# Reshaping a minibinder against albonoursin synthase

On albonoursin synthase from Streptomyces noursei, a helix studded with arginines runs into a loop containing proline, glycine and leucine, with more arginines on the loops nearby. A 67-residue, three-helix minibinder was modelled over this surface.

Target sequence: MRRHPSHSPYRGGCEVRPKRRGLMLAHSSSESPPESLPDAWTVLKTRTAVRNYAKEPVDDALIEQLLEAMLAAPTASNRQAWSFMVVRRPAAVRRLRAFSPGVLGTPAFFVVACVDRSLTDNLSPKLSQKIYDTSKLCVAMAVENLLLAAHAAGLGGCPVGSFRSDIVTSMLGIPEHIEPMLVVPIGRPATALVPSQRRAKNEVVNYESWGNRAAAPTA

Starting binder: MSKLSEEQIERVVREYREILREEGFDDPGDELRRRLYRSALESRRRYLENLPELDPEAAEEIIRELE

Structure prediction before any mutation:
């Protein structure tokens, strides 16, 4: 009863275990669905920021799959010092957009990615700051997983830091110990994707010692 | 990179203003909502004014969409 012409979500981790599942159930073999999801390398290299969206809603089952991919991101010591708000009712989406200047188009839904600061309540200030700084990195990695999964599913989004944190917190009823870090609009791209211009690898990658920009000779 | 003109900024801000009005923030009987209305419009305008330096790709995208 479940249709899965596509297969398992992509994952970051120490060990990659591709999942090719879901024998095709389509009986019209003259026009088969795609045999597999986009490969991981294609998804990683072609994801780009999407800031304008079609009005088409995104299915709730798909949203849940994206959240599962997001929550697979690594955290220091498996602390999972994060929380997320999903905002998908049309009026709430319009309100969140209104108070998030970095959100340009009206998305199908938002994910608001937050740090949970409660883990540091009884710790020294130095340790509390260290855990907080690391937690921000973990939230950013979760958001990247979310964006990659969205891209693999034919959607797109953008990690937005320009939002009225005080208003967003109040509007969504977010408690004091939960701090929004990123607002992530997601929807179906309204226009063709435009790849970002990237600096050359030899401008940003150093080998062994700082300043050594030469790649190994080609085999 | 390309700057957004005052006309381009106002076109974007106008859409944003209509969203705020639909949500009841431009309400003469509610001073708190009116303060939020003015503050949100100002924040959006300031973001657009700085956008070419902050995010040139986003600025270029807006320019293309307004053409």
């Amino acid at each position: 009863m479940r249709r899965h012409p596509s297969h398992s979500p992509y994952r970051g981790g120490c060990e990659v275990r591709p999942k090719r599942r879901g024998l095709m159930l389509a009986h019209s073999s003259s026009e088969s669905p795609p045999e597999s999801l986009p490969d991981a390398w294609t998804v990683l290299k072609t994801r780009t920021a999407v800031r304008n969206y079609a009005k088409e809603p995104v299915d709730d089952a798909l949203i849940e799959q994206l959240l599962e991919a997001m929550l697979a991101a690594p955290t220091a010591s498996n602390r999972q010092a994060w929380s997320f708000m999903v905002v998908r009712r049309p009026a709430a989406v319009r309100r969140l957009r209104a108070f998030s200047p970095g959100v340009l188009g009206t998305p199908a839904f938002f994910v608001v990615a937050c740090v949970d600061r409660s883990l540091t309540d009884n710790l020294s200030p130095k340790l509390s700051q260290k855990i907080y700084d690391t937690s921000k990195l973990c939230v950013a990695m979760a958001v990247e997983n979310l964006l990659l999964a969205a891209h693999a599913a034919g959607l797109g989004g953008c990690p937005v830091g320009s939002f009225r944190s005080d208003i967003v917190t109040s509007m969504l009823g977010i408690p004091e110990h939960i701090e929004p870090m990123l607002v992530v609009p997601i929807g179906r791209p309204a226009t063709a994707l435009v790849p970002s211009q990237r600096r050359a690898k030899n401008e940003v990658v150093n080998y062994e010692s700082w300043g050594n920009r030469a790649a190994a000779p080609t085999a | 990179m390309s700057k957004l003109s005052e006309e381009q900024i106002e076109r974007v801000v106008r859409e944003y203003r209509e969203i705020l009005r639909e949500e009841g923030f431009d309400d003469p009987g509610d001073e708190l909502r009116r303060r939020l209305y003015r503050s949100a419009l100002e924040s959006r305008r300031r973001y657009l004014e700085n956008l070419p330096e902050l995010d040139p790709e986003a600025a270029e995208e807006i320019i293309r969409e307004l053409e």

All structures and binding outcomes here were predicted by computer, and none was measured in an experiment.

The binder's first helix lay along the target's Arg94 to Phe99. Its second crossed the target's Phe99, Pro101 and Arg164, and its third reached the target's Arg51, Leu104 and Ser196. Each design was made from the running best, initially the starting binder, and compared with it.

## S43D

The predicted verdict on S43D was a loss. Ser43, in the binder's second helix, had hydrogen-bonded to the target's Arg164. Aspartate can pair with arginine, but this design could not be placed reliably on the target, so no contacts explained the result. Serine stayed.

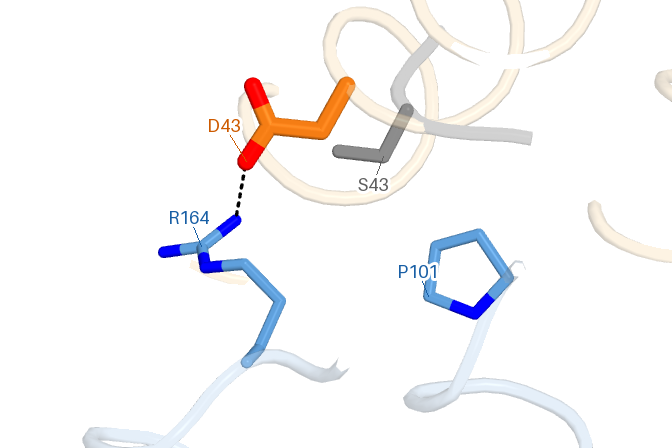
S43D, with the old side chain in gray, the new in orange, and the target's Pro101 and Arg164 in blue. Here and below, any dashes link polar atoms that lie close in one sampled model; some don't hold up in repeat predictions, and the text doesn't count them.

## E23Y

E23Y seemed to leave predicted affinity lower. Glu23, in the binder's first helix, had formed salt bridges with the target's Arg94 and Arg95. Tyrosine lacks the negative charge those require, which may be why no dependable binding arrangement emerged. Glutamate was retained.

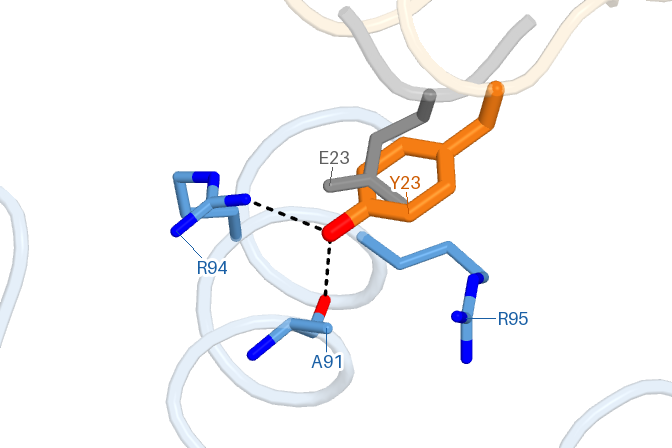
E23Y beside the target's Ala91, Arg94 and Arg95.

## E61T

With E61T, modelled binding held. Glu61, in the binder's third helix, had made a salt bridge to the target's Arg51 and a hydrogen bond to its Asn52, whereas threonine made no lasting contact. The binder shifted, its first helix losing some contacts but gaining others on the target's Phe99, perhaps in compensation. The running best was unchanged.

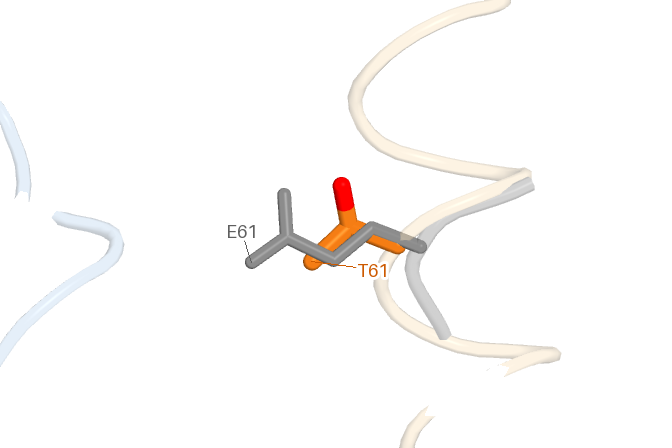
E61T, with the old binder laid onto the new pose and no target residue near enough to draw.

## Y16F

The computed binding verdict for Y16F was an improvement. Both rings, projecting from the binder's first helix, rested against the target's Arg97 and Ala98. Shedding the hydroxyl may have suited this partly nonpolar spot, though the contacts showed no difference. This design became the running best.

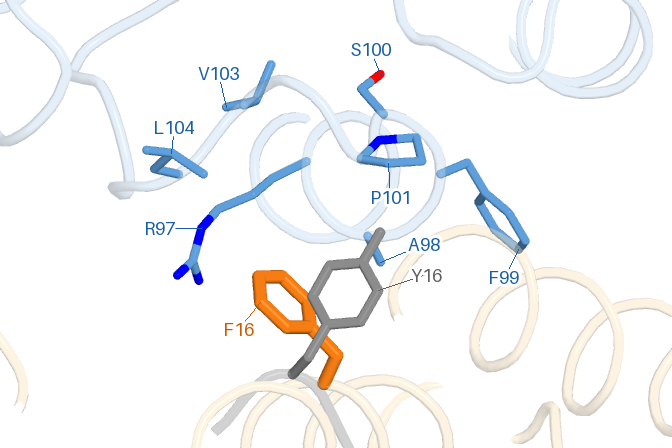
Y16F among the target's Arg97, Ala98, Phe99 and adjoining loop.

## S43D with Phe16 in the binder

This time S43D registered a predicted gain. The binder's Ser43 now only grazed the target's Pro101 and Arg164, and aspartate formed a salt bridge with that arginine, plausibly a firmer link. The same replacement had fared worse alongside the binder's Tyr16, so its value apparently depended on context. Asp43 was carried forward.

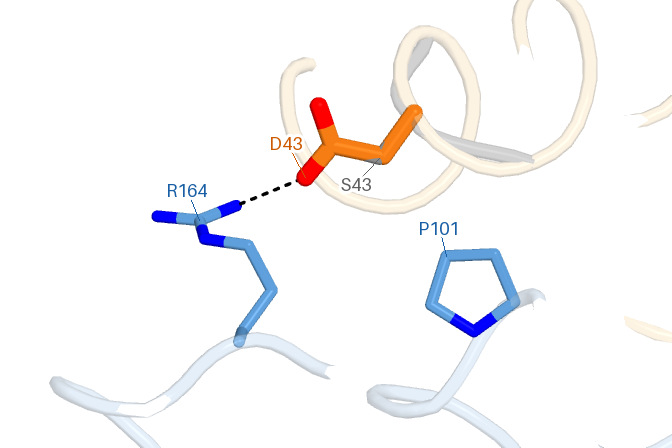
S43D next to the target's Pro101 and Arg164.

## D43E

D43E appeared to leave computed affinity where it was. The longer acid kept the salt bridge to the target's Arg164 and also leaned against it, while some contacts on the binder's first and third helices slipped. Charge seemed to matter more than reach here. Asp43 remained.

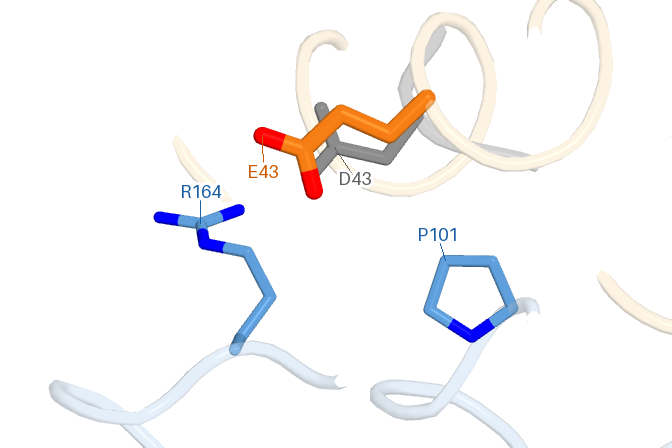
D43E with the target's Pro101 and Arg164.

## R44L

With R44L, predicted binding worsened sharply. From the binder's second helix, Arg44 had hydrogen-bonded to the target backbone at Arg97, Ser100, Pro101 and Val103, and rested on Pro101. Leucine cannot make those bonds, and the design had no trustworthy placement. This version of the binder may have relied on them, and it kept its arginine.

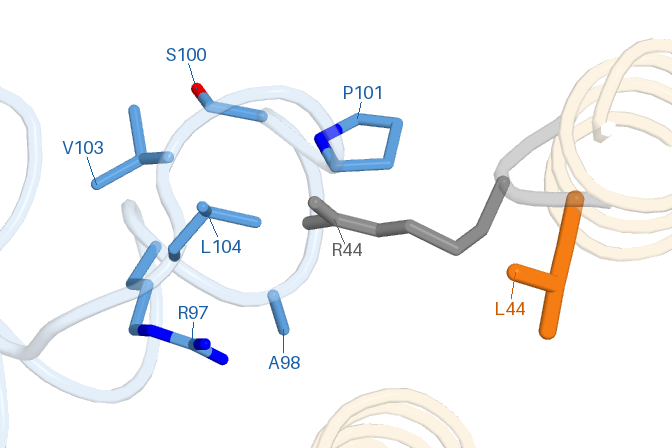
R44L facing the target's Arg97, Ser100, Pro101 and Val103.

## F16M

For F16M, the modelled verdict was slightly improved binding. Methionine lay against the target's Arg97 and Ala98, as phenylalanine had. Its flexibility may have let the first helix settle, since the binder's Ile19 gained contact with the target's Arg94, and its Glu23 with the target's Ala91. The binder's Arg44 also came close to the like-charged target Arg97. Met16 joined the running best.

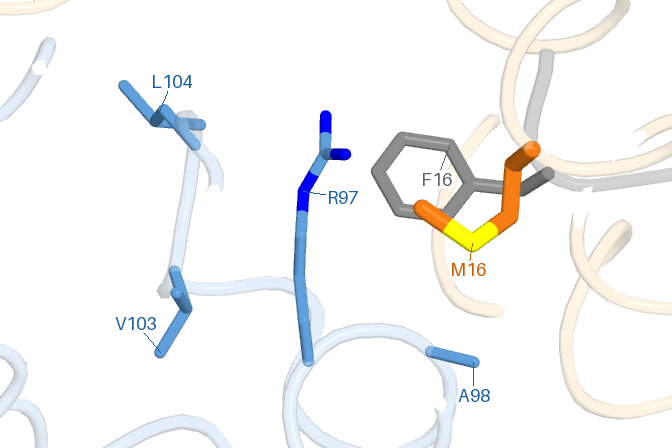
F16M near the target's Arg97, Ala98, Val103 and Leu104.

## M16Q + L20W + E57T + E61R

Together, M16Q + L20W + E57T + E61R brought a large predicted loss. The binder's Met16 and Leu20 had covered the target's Arg97 to Phe99, its Glu57 had hydrogen-bonded to the target's Ser196 and Gln197, and its Glu61 had paired with the target's Arg51. No credible complex remained. Crowding by tryptophan or repulsion between arginines could have contributed, but no single replacement could be blamed. All were discarded.

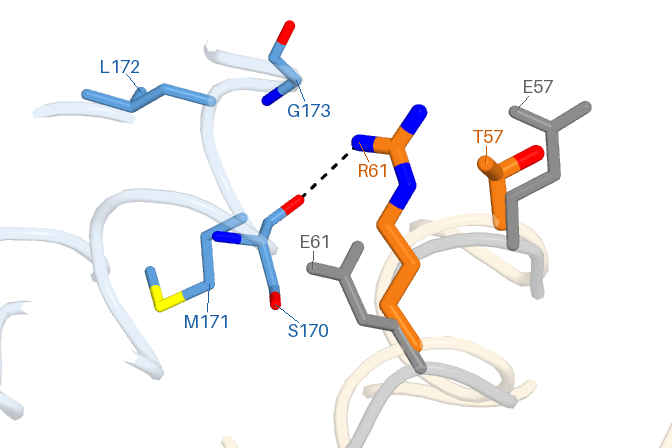
E61R and E57T, with the old binder laid onto the new pose, near the target's Ser170, Met171, Leu172 and Gly173.

## D43W

Expected affinity came out lower with D43W. Tryptophan spread over the target's Pro101, Phe163 and Arg164 but gave up the salt bridge, and contacts around the binder's first helix thinned. The added surface apparently did not repay those losses, so Asp43 stayed.

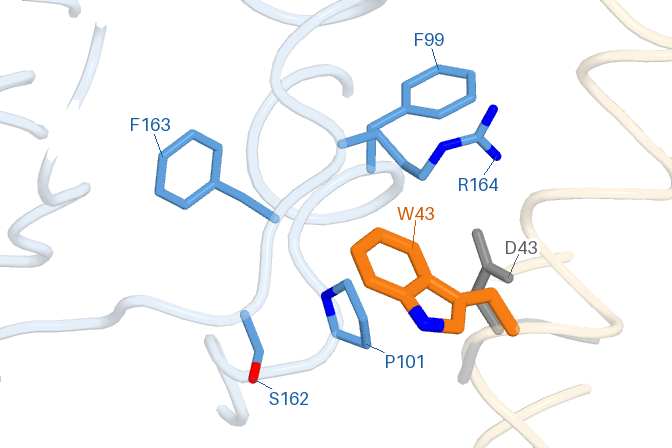
D43W against the target's Pro101, Phe163 and Arg164.

## S39Q

Under S39Q, computed binding held level. Ser39, in the binder's second helix, had hydrogen-bonded to the target's Arg164, which the longer glutamine merely brushed. New contacts, including those between the binder's Tyr47 and the target's Tyr10, may have offset this. The replacement was not adopted.

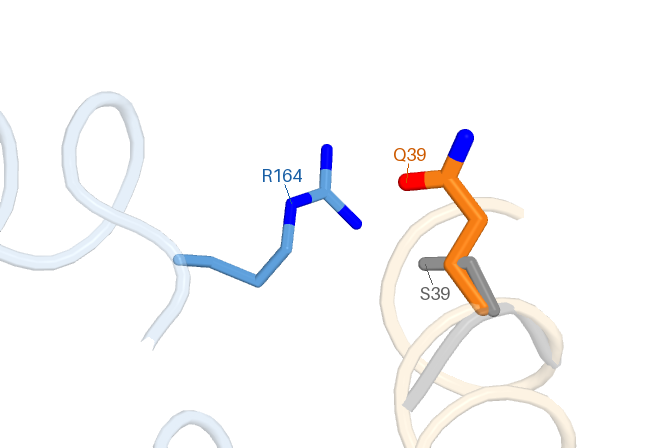
S39Q by the target's Arg164, with the old binder laid onto the new pose.

## E31P

The predicted verdict for E31P was steady binding. Neither side chain at this position in the binder's second helix engaged the target. Proline often disrupts helices, but here it seemed tolerated, despite some contacts lost elsewhere. The running best kept Glu31.

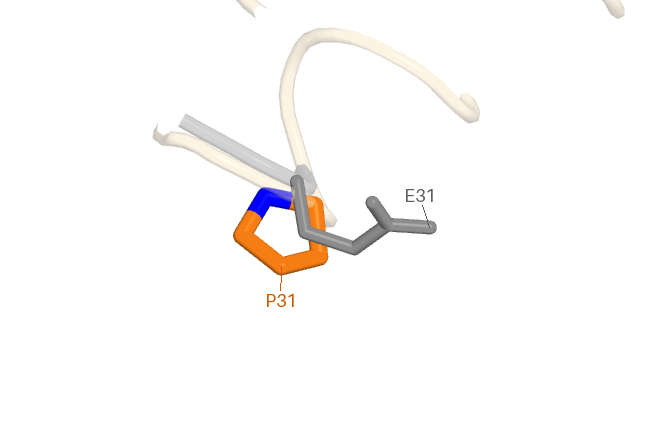
E31P, with no target residue within drawing range.

## E23D

E23D was assessed as a loss in predicted binding. Aspartate preserved the salt bridges to the target's Arg94 and Arg95 but no longer nestled against Ala91 and Arg95, and the binder's distant Glu65 lost a hydrogen bond to the target's Asn52. Taken with E23Y, this suggested that the position needed glutamate's length as well as its charge. Glutamate stayed.

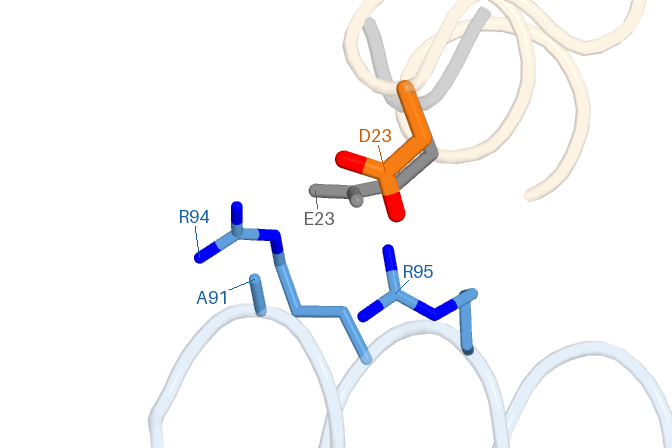
E23D alongside the target's Ala91, Arg94 and Arg95.

## V12I + I19R + R33P + D43S

V12I + I19R + R33P + D43S appeared to leave modelled affinity far lower. The binder's Val12 and Arg33 had made no consistent target contact, while its Ile19 had rested on the target's Arg94 and its Asp43 had paired with the target's Arg164. Afterward, the binder's placement was uncertain. Charge repulsion, a proline within a helix and the missing salt bridge were all possible causes, inseparable here. None of the replacements was kept.

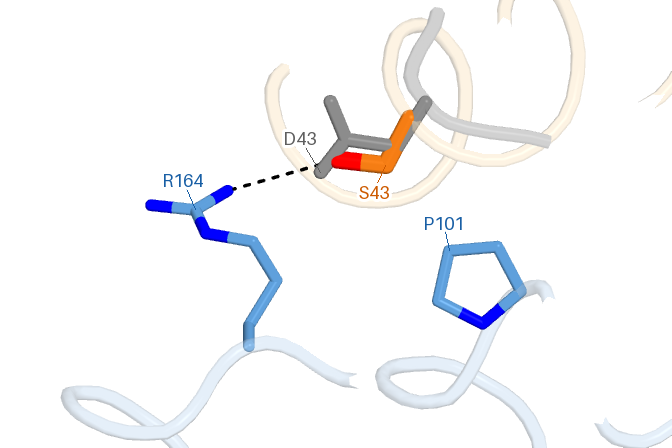
D43S near the target's Pro101 and Arg164.

## E61W

With E61W, predicted binding worsened slightly. Tryptophan lay across the target's Arg51, Asn52 and Leu104 but could not keep glutamate's salt bridge to Arg51. The binder's Glu57 took up a bridge to that arginine, perhaps softening the loss, while easing off the target's Ser196. The binder retained Glu61.

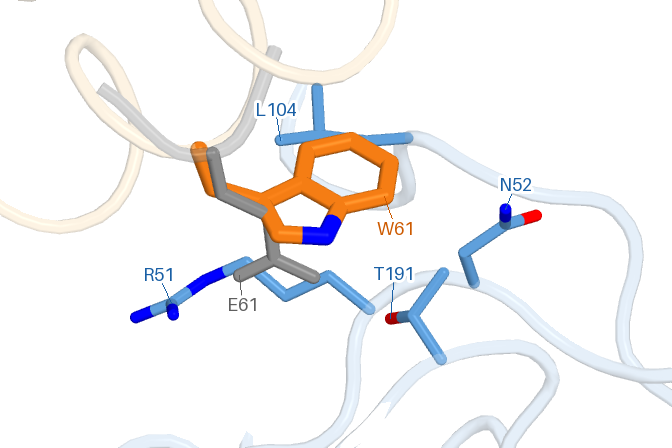
E61W among the target's Arg51, Asn52, Leu104 and Thr191.

## R44L with Met16 in the binder

Here the computed verdict on R44L was roughly steady binding. Leucine lost the backbone hydrogen bonds but still sat on the target's Pro101, and contacts elsewhere rearranged. Only F16M separated this design from the earlier R44L, so those bonds were apparently dispensable in some settings, though the contacts did not reveal why. Arg44 remained in the running best.

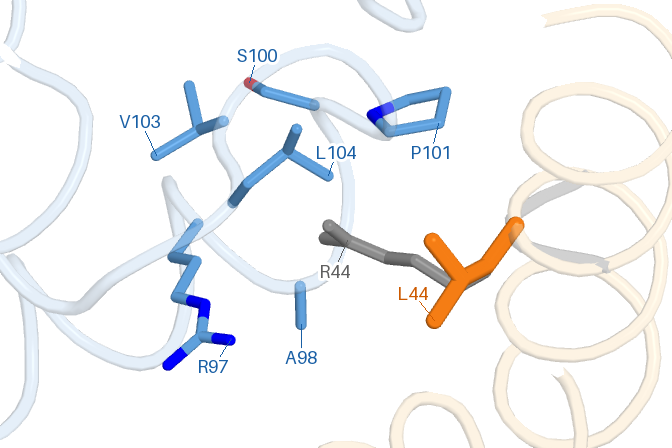
R44L beside the target's Arg97, Ser100, Pro101 and Val103.

## M16H

M16H produced a large predicted loss. Histidine touched the target's Ala98 and hydrogen-bonded to its backbone, but gave up methionine's contact with Arg97. The binder's Leu20 also came away from the target's Phe99. A polar ring may have disturbed the nonpolar fit, consistent with phenylalanine's edge over tyrosine. Methionine stayed.

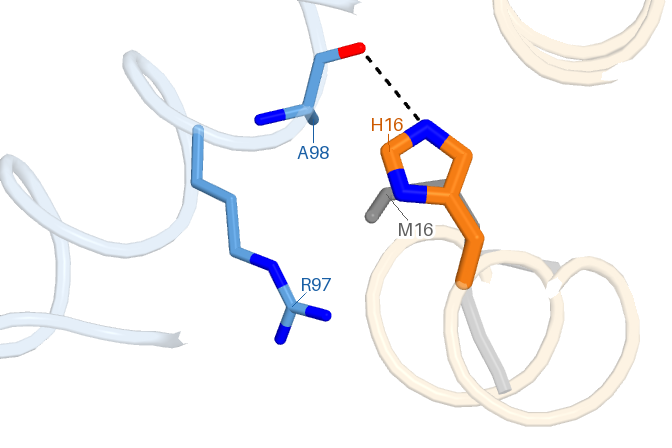
M16H at the target's Arg97 and Ala98.

## R14E + Y37Q + D55N + I62V

R14E + Y37Q + D55N + I62V seemed to leave predicted affinity higher. Binder positions 14 and 37 had no stable target contact before or after. In a binder loop, Asn55 only skimmed the target's Arg51, where aspartate had made a salt bridge, and in the third helix Val62 kept isoleucine's contact with the target's Leu104. The contacts did not explain the gain, and no replacement could be credited alone. All four were carried forward.

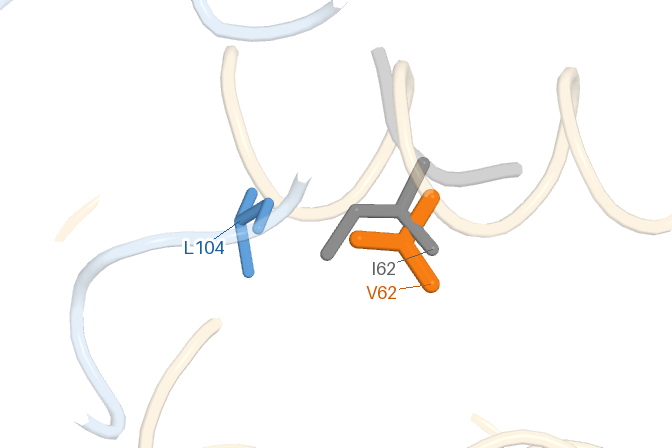
I62V against the target's Leu104.

## The overall best design

That last design was the best overall, with predicted binding far better than at the start. Its net changes were R14E + Y16M + Y37Q + S43D + D55N + I62V.

Final binder: MSKLSEEQIERVVEEMREILREEGFDDPGDELRRRLQRSALEDRRRYLENLPELNPEAAEEVIRELE

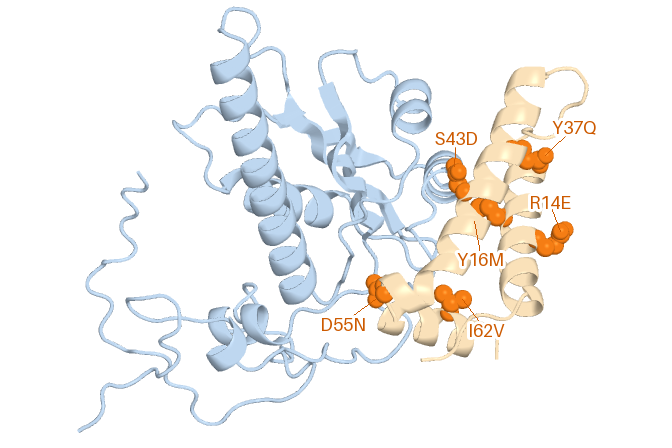
The whole final complex, with the target in pale blue, the binder in pale orange, and side chains that differ from the start as orange spheres.

## What this target wants from a binder

The predictions favored a nonpolar center flanked by acids. The binder's Leu20, Phe25, Leu36 and Ala40 gathered around the target's Phe99, though none was varied alone. At binder position 16, over the target's Arg97 and Ala98, methionine did slightly better than phenylalanine, and the more polar tyrosine and histidine were disfavored.

At the edges, the predictions favored glutamate at binder position 23, facing the target's Arg94 and Arg95, and either acid at position 43, facing its Arg164, once the binder's Tyr16 had been replaced. Arginine, bonded to the target backbone, was the safer choice at position 44, since leucine was tolerated in one setting and very costly in another. Binder positions 31, 39 and 61 were more forgiving.

The predictions argued against shortening the binder's Glu23, trading interface acids for bulky aromatics, and assuming that a replacement would behave the same way once another position had changed.